The target was a thioesterase domain-containing protein from Novosphingobium.

Target sequence: MDGVEVGLQAEEHLANDNLGIVHGGAMMTFADMALGCGVGHALRKGEPLGDPAHSRFVTAQLQVHFVSAAQVGEFILCRPEVVRATSSMVFMRGLIEAAGRTVASVDGIFKLLGTSKARA

Starting minibinder sequence: MKRPKVEPLSDNYMIVYVRIRNEDGTIVEFALLFDLVDDGGEPKLKVTAYTDNPDDVATGQEFAAMFQAQQ

The predicted pose of the binder on its target:
Amino acid sequence: MDGVEVGLQAEEHLANDNLGIVHGGAMMTFADMALGCGVGHALRKGEPLGDPAHSRFVTAQLQVHFVSAAQVGEFILCRPEVVRATSSMVFMRGLIEAAGRTVASVDGIFKLLGTSKARA
Amino acid sequence: MKRPKVEPLSDNYMIVYVRIRNEDGTIVEFALLFDLVDDGGEPKLKVTAYTDNPDDVATGQEFAAMFQAQQ
């Protein structure tokens, strides 16, 4: 059973100071990176983001639906899933979780550049 | 031999951990540092460091243990 797991340690610099809750902007950035790692894995079987082909796709659309808060001290997790891959686009989804709770549902559309092709 | 520690350039950073299980059962684990850098006169969020050694980040805890603790 293959797959990608992407994690983020919720440190204080990512949080709103008054509530100890991870900032929504940080969560959106994490969502984009997590789904992107899933795209990268689907195209290159898990090559690191530092690969020279890192810019082989771009985010065309990202939606994040916040369900609950993630707090400082929690490990935030996403297991990105490919919904559909075409010759020019990859449709991704996932759940962002912390401490057994769903923090957000996410989906994204990534446009493939140049020689990056996926056949569904 | 240890690799250099992953160190943020500013307070606007994010360390992202990645664990990949391939079809053949092999595991690839690494961490990425996303940092805000000035690129051509405009700030951009970029990957500024990479490591596949947990001793370079956090407390040296194995990446797999971090993911398993959240199962």

All structures and effects described here were computational predictions, and none was confirmed by experiment.

The M66K mutant performed about as well in silico as the starting design. M66, in the binder's helix, had rested against target F75. Lysine kept that contact and added a hydrogen bond to target Q9, while binder M14 lost its contact with target M33. The long aliphatic stem of lysine could plausibly stand in for methionine against the ring, but the added polar contact brought no net benefit. The starting sequence remained the working design.

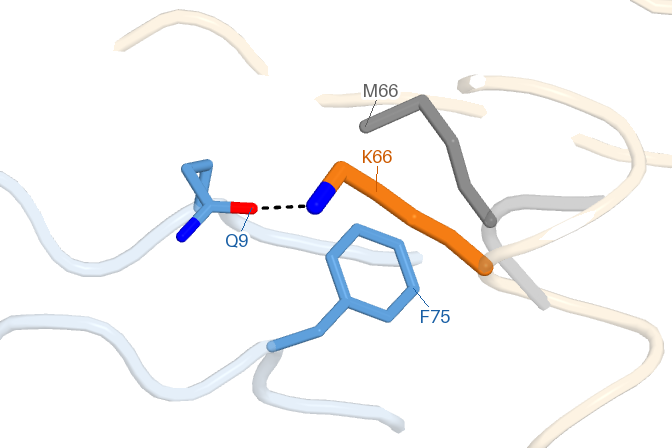
M66K beside target Q9 and F75, with the old side chain in gray, the new one in orange and target residues in blue. Dashes in these pictures mark polar contacts in a single prediction; the description keeps to bonds found in a majority of the models.

R19Q underperformed the working design by a wide margin. R19, in the binder's first strand, had engaged target E5 in two ways, through a hydrogen bond between the backbones and through a salt bridge. Glutamine retained the backbone groups but lacked the positive charge, and the mutant could not be placed on the target with confidence. This suggested that the charge pair helped hold the two strands together. Arginine was kept.

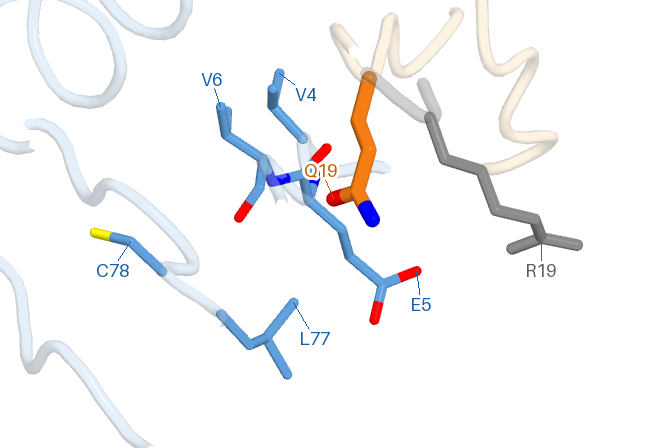
R19Q, with the mutant superposed on the earlier design's pose, near target V4, E5, V6, L77 and C78.

Making the loop change E23H gave a mutant that underperformed in silico. Binder E23 had lain against target D2, bringing two negative charges close together. Histidine removed that apparent conflict but only grazed D2. The lost contact may have mattered more than the repulsion, which can be weak when solvent screens it. The change was not retained.

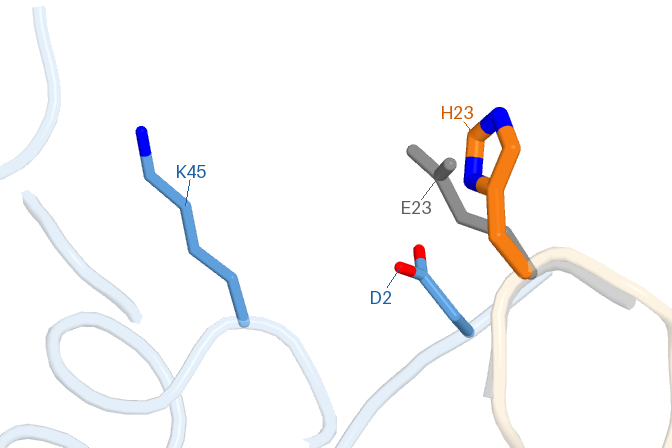
E23H with target D2 and K45.

Q70L was roughly on a par with the working design. Near the end of the binder's helix, Q70 had contacted target F75, and leucine reached both F75 and L77. A nonpolar side chain suited these two hydrophobic strand residues chemically, yet the broader contact yielded no clear predicted gain, and glutamine stayed.

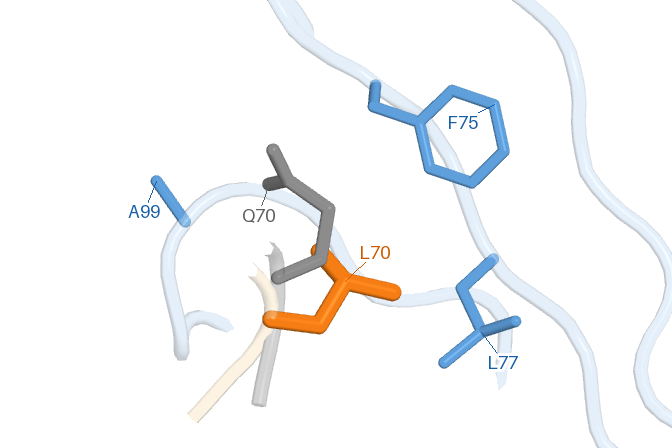
Q70L near target F75, L77 and A99.

The triple mutant V16L/V18T/I20L underperformed. These changes fell on alternating positions of the binder's first strand, and hence on the same face. V16 had touched target F30 and M33, V18 had skimmed target V4, E5, V6 and C37, and I20 had sat against target V4, H41 and G46. No reliable pose emerged for the mutant. Adding a hydroxyl to this nonpolar face, or losing two β-branched residues that favor strands, could have been responsible, but the effects could not be separated. None of the changes was kept.

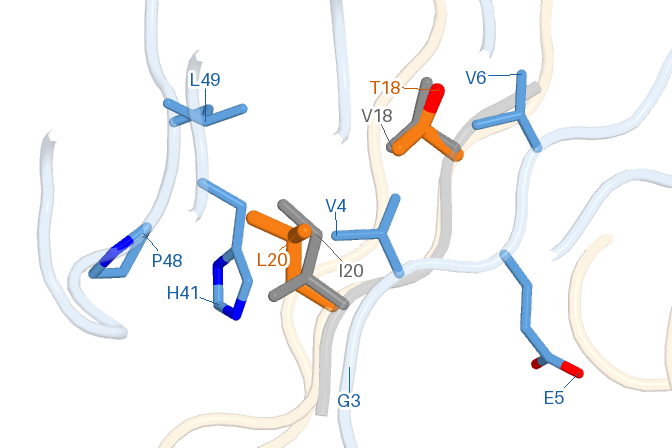
I20L and V18T among target G3, V4, E5, V6, H41, P48 and L49.

Y17K also underperformed the working design in silico. Y17, in the same binder strand, had formed a backbone hydrogen bond with target G7 and packed against G7 and F75. With lysine, the binding mode became uncertain. Glycine leaves room above a sheet that a neighboring aromatic ring can cover, and a flexible, charged chain probably filled that space less well. Tyrosine was retained.

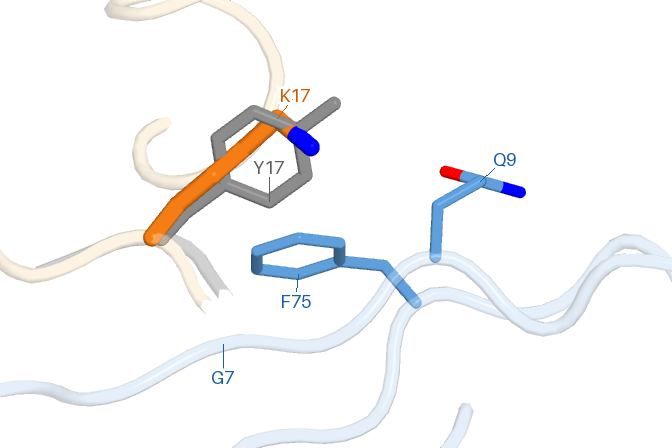
Y17K beside target G7, Q9 and F75.

For V16G/V18M/R21H, the result was severe underperformance. In the binder's first strand, V16 had met target F30 and M33, V18 had made only marginal contacts, and R21 had leaned on target M1 while bonding to the backbone of target G3. The mutant had no dependable pose from which to read new contacts. Glycine would remove a nonpolar side chain and loosen the strand, a plausible cost, although no single change could be blamed. The working design was unaltered.

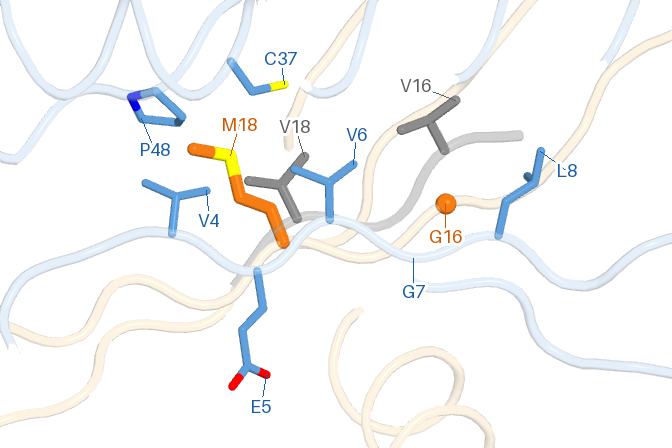
V18M and V16G near target V4, E5, V6, G7, L8, C37 and P48.

L32Y made little difference in silico. L32, in the binder's second strand, had scarcely reached target L49, whereas the larger tyrosine packed against target M33 and P52. Binder I20 picked up target L49 but lost H41, and binder M14 lost target M33. The ring therefore seemed to redistribute contacts without improving the overall fit, and it was not carried forward.

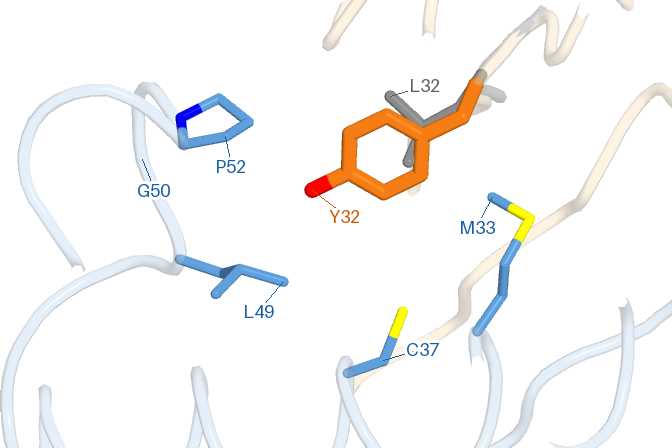
L32Y with target M33, C37, L49, G50 and P52.

The single change R21H outperformed the working design by a large margin. Histidine preserved the backbone hydrogen bond from the binder's first strand to target G3. It exchanged arginine's contact with target M1 for packing on D2 and G3, and added a hydrogen bond to target E5. The pose shifted, and two salt bridges appeared, from binder R3 to target E11 and from binder E62 to target R44. Binder M14 and V16 lost target M33, and binder M66 left target F75.

The compact ring, able to pack and hydrogen-bond at once, may have suited this end of the target strand better than the long arginine. The result also implied that the trouble with V16G/V18M/R21H lay in the changes at positions 16 and 18. The R21H mutant became the working design.

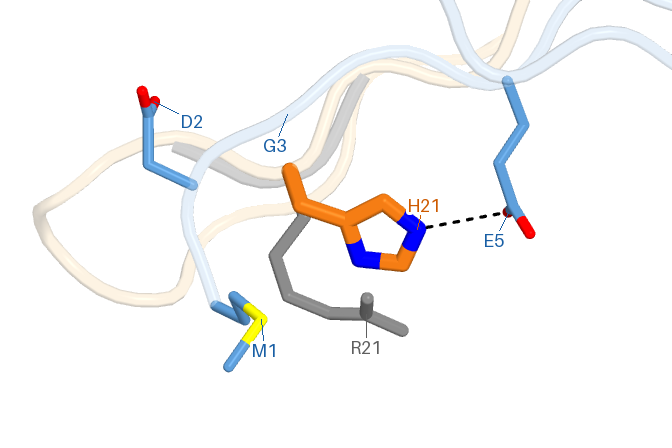
R21H next to target M1, D2, G3 and E5.

H21L/E62V/F63G fell far short of the new working design in silico. Leucine at binder position 21 kept the backbone bond to target G3 and touched target M1, but could not make the side-chain hydrogen bond to E5. In the binder's helix, E62 had paired with target R44 and contacted L49, while F63 had lain across the target helix at C37, G40, H41 and R44. Neither valine nor glycine held a stable contact, and the pose moved, breaking the salt bridge from binder R3 to target E11. With a hydrogen bond, charge pairs and aromatic packing all lost together, the individual costs were unknown. The mutant was discarded.

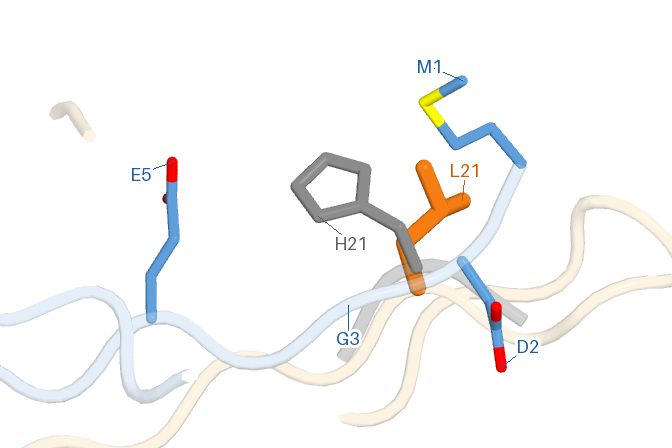
H21L alongside target M1, D2, G3 and E5.

With D11G, the design underperformed sharply. This binder loop position only brushed target H13, as either aspartate or glycine, so its own contacts did not explain the result. The pose changed, however. Binder E62 lost its salt bridge to target R44, binder F63 lost target C37, and binder M66 and F67 moved toward their starting partners, target F75 for the former and E5 and V6 for the latter. Aspartate may have helped shape the loop leading into the first strand, and it was kept.

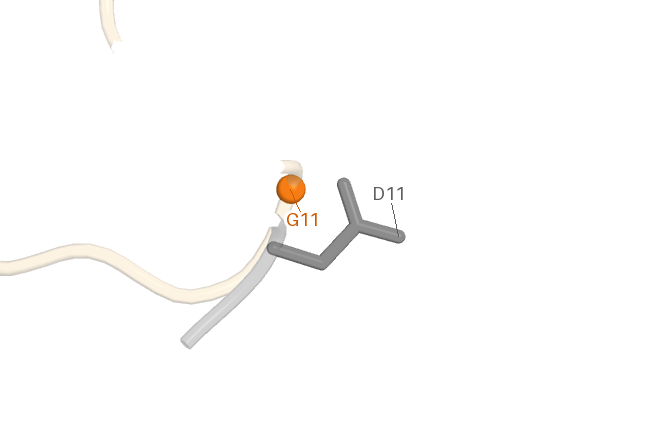
D11G, with no target residue close enough to be drawn.

The M14F mutant roughly matched the working design. M14, in the binder's first strand, had occupied a mostly nonpolar patch formed by target L8, A26, T29 and F30. Phenylalanine kept the first three contacts and reached target L14 and M33 in place of F30. The patch appeared to accept either large hydrophobic side chain, and methionine was left in place.

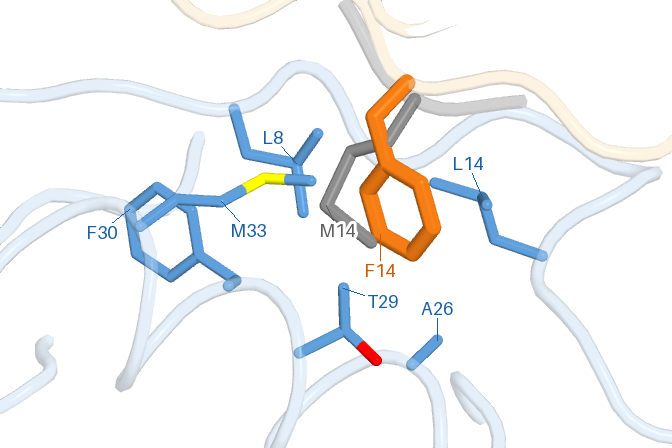
M14F among target L8, L14, A26, T29, F30 and M33.

V16L/Q61E/F63Y underperformed heavily in silico. In the binder's first strand, leucine extended the contact of V16 with target F30 to include V6 and M33. In the helix, position 61 had no persistent target contact as either glutamine or glutamate, and tyrosine at position 63 failed to maintain the packing of F63 on target C37, G40, H41 and R44. Binder E23 gained a salt bridge to target K45, while binder H21 stopped packing on target G3. Loss of the helix contact was a likely cost, but this mutant did not reveal which change caused it. The set was not adopted.

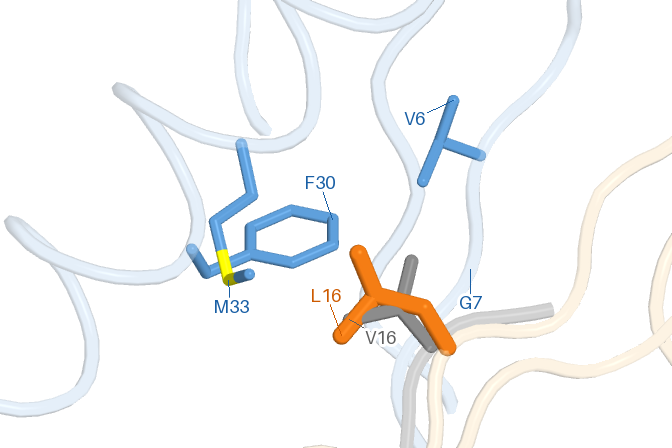
V16L with target V6, G7, F30 and M33.

The charge reversal E7K left the design underperforming by a wide margin. Neither residue at this binder loop position contacted the target consistently. Even so, the pose shifted, binder R3 lost its salt bridge to target E11, binder H21 lost its packing on target G3, and binder M66 returned to target F75. An indirect effect on the binder's conformation or charge balance was possible, but the local contacts offered no explanation. Glutamate remained.

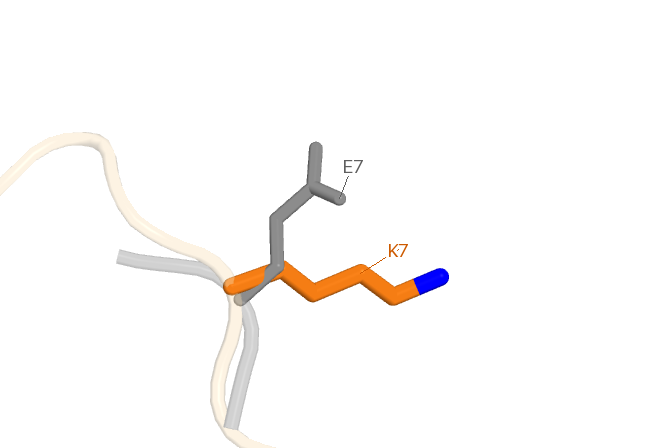
E7K, shown without target residues because none lay close enough.

N22S/L32Q/F34M likewise underperformed substantially. N22, in the binder's first strand, had lightly touched target D2, H41 and R44, and serine grazed only D2. In the second strand, L32Q traded a faint contact with target C37 for an equally faint one with M33, while position 34 packed on target M33 before and after. The pose moved, separating binder R3 from target E11 and binder Y17 from target F75. Because the direct contacts changed so little, the changes may have disturbed how the binder's sheet supported the interface. None was kept.

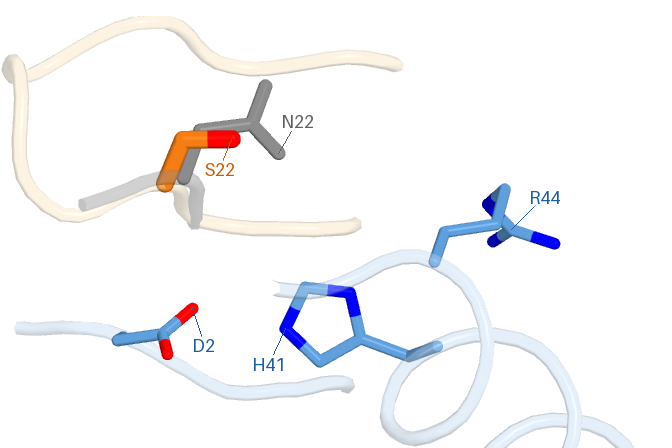
N22S near target D2, H41 and R44.

Relative to the working design, R3L underperformed greatly in silico. R3, in the binder's N-terminal loop, had packed against target E11 and formed a salt bridge with it, whereas leucine found no lasting partner. The pose shifted, with the loss of the salt bridge from binder E62 to target R44 and of packing by binder Y17 on target F75 and by binder H21 on target G3. A long, polar side chain at this position appeared to help secure the whole arrangement, so arginine stayed.

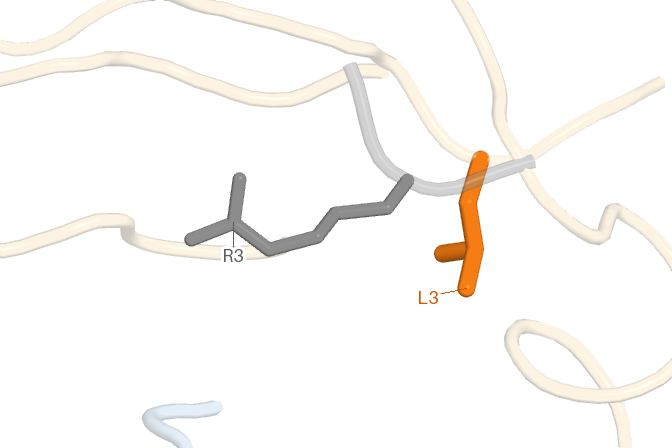
R3L, with the old binder superposed on the new pose and no target residue near enough to be drawn.

V16L/F63Y/Q70M outperformed the working design in silico. Leucine at position 16 of the binder's first strand contacted target V6, F30 and M33, where valine had reached only F30. In the helix, Y63 kept the packing of F63 on target C37, G40 and R44, added L49, and hydrogen-bonded to the backbone of target H41. M70 lay against target F57, as Q70 had. Binder R3 exchanged its salt bridge to target E11 for a hydrogen bond to Q9, binder M1 settled on target E5 and F75, and binder I20 lost target H41.

Fuller nonpolar packing and the new tyrosine hydrogen bond were plausible sources of the gain, though no change was isolated. V16L and F63Y had also been present in the much poorer V16L/Q61E/F63Y, so their value evidently depended on context: Q61E may have been harmful, Q70M helpful, or both. All three changes in V16L/F63Y/Q70M were carried forward.

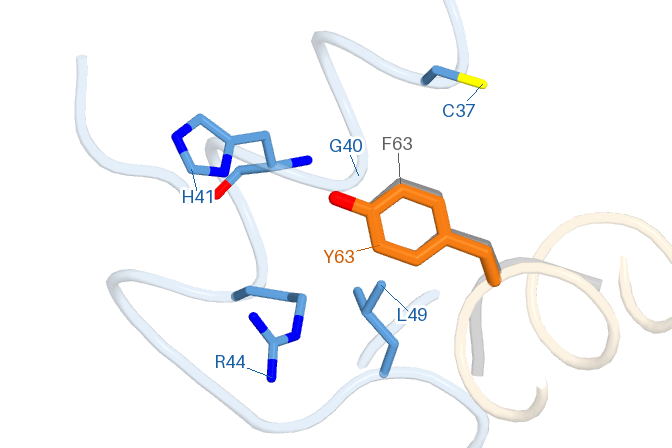
F63Y against target C37, G40, H41, R44 and L49.

The best design overall thus carried V16L/R21H/F63Y/Q70M. It far outperformed the starting design in silico, and its interface was predicted with confidence.

Final minibinder sequence: MKRPKVEPLSDNYMILYVRIHNEDGTIVEFALLFDLVDDGGEPKLKVTAYTDNPDDVATGQEYAAMFQAMQ

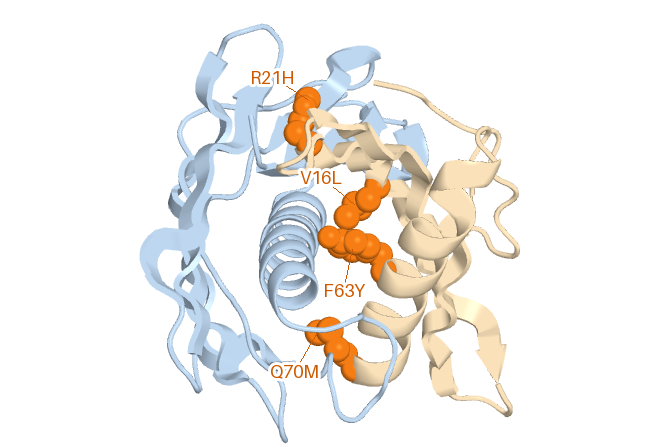
The whole final complex, with the target in pale blue, the binder in pale orange and the side chains that differ from the start as orange spheres.

Taken together, the predictions favored a binder strand paired with the target backbone at G3, E5 and G7. Along that strand, they favored histidine at position 21 and a positive charge at position 19, both engaging target E5, and an aromatic ring at position 17 over target G7 and F75. Binder Y13 added hydrogen bonds to target E11 and H13. On the strand's other face, hydrophobic side chains at positions 14 (methionine or phenylalanine) and 16 (leucine in the best design) covered target V6, L8, A26, T29, F30 and M33.

For the binder's helix, the favored arrangement placed aromatic residues at positions 63 and 67 against the target helix from M33 to R44, glutamate at position 62 opposite target R44, and methionines at positions 66 and 70 on target F57. In the loops, the predictions preferred arginine at position 3, near target Q9 or E11, and glutamate at position 23, near target D2 and K45. They argued against removing the charge of R19, replacing Y17 with lysine or making R3 nonpolar, and against combinations that put glycine into the first strand or the helix. They also disfavored E7K and D11G, although those binder positions made little or no contact with the target.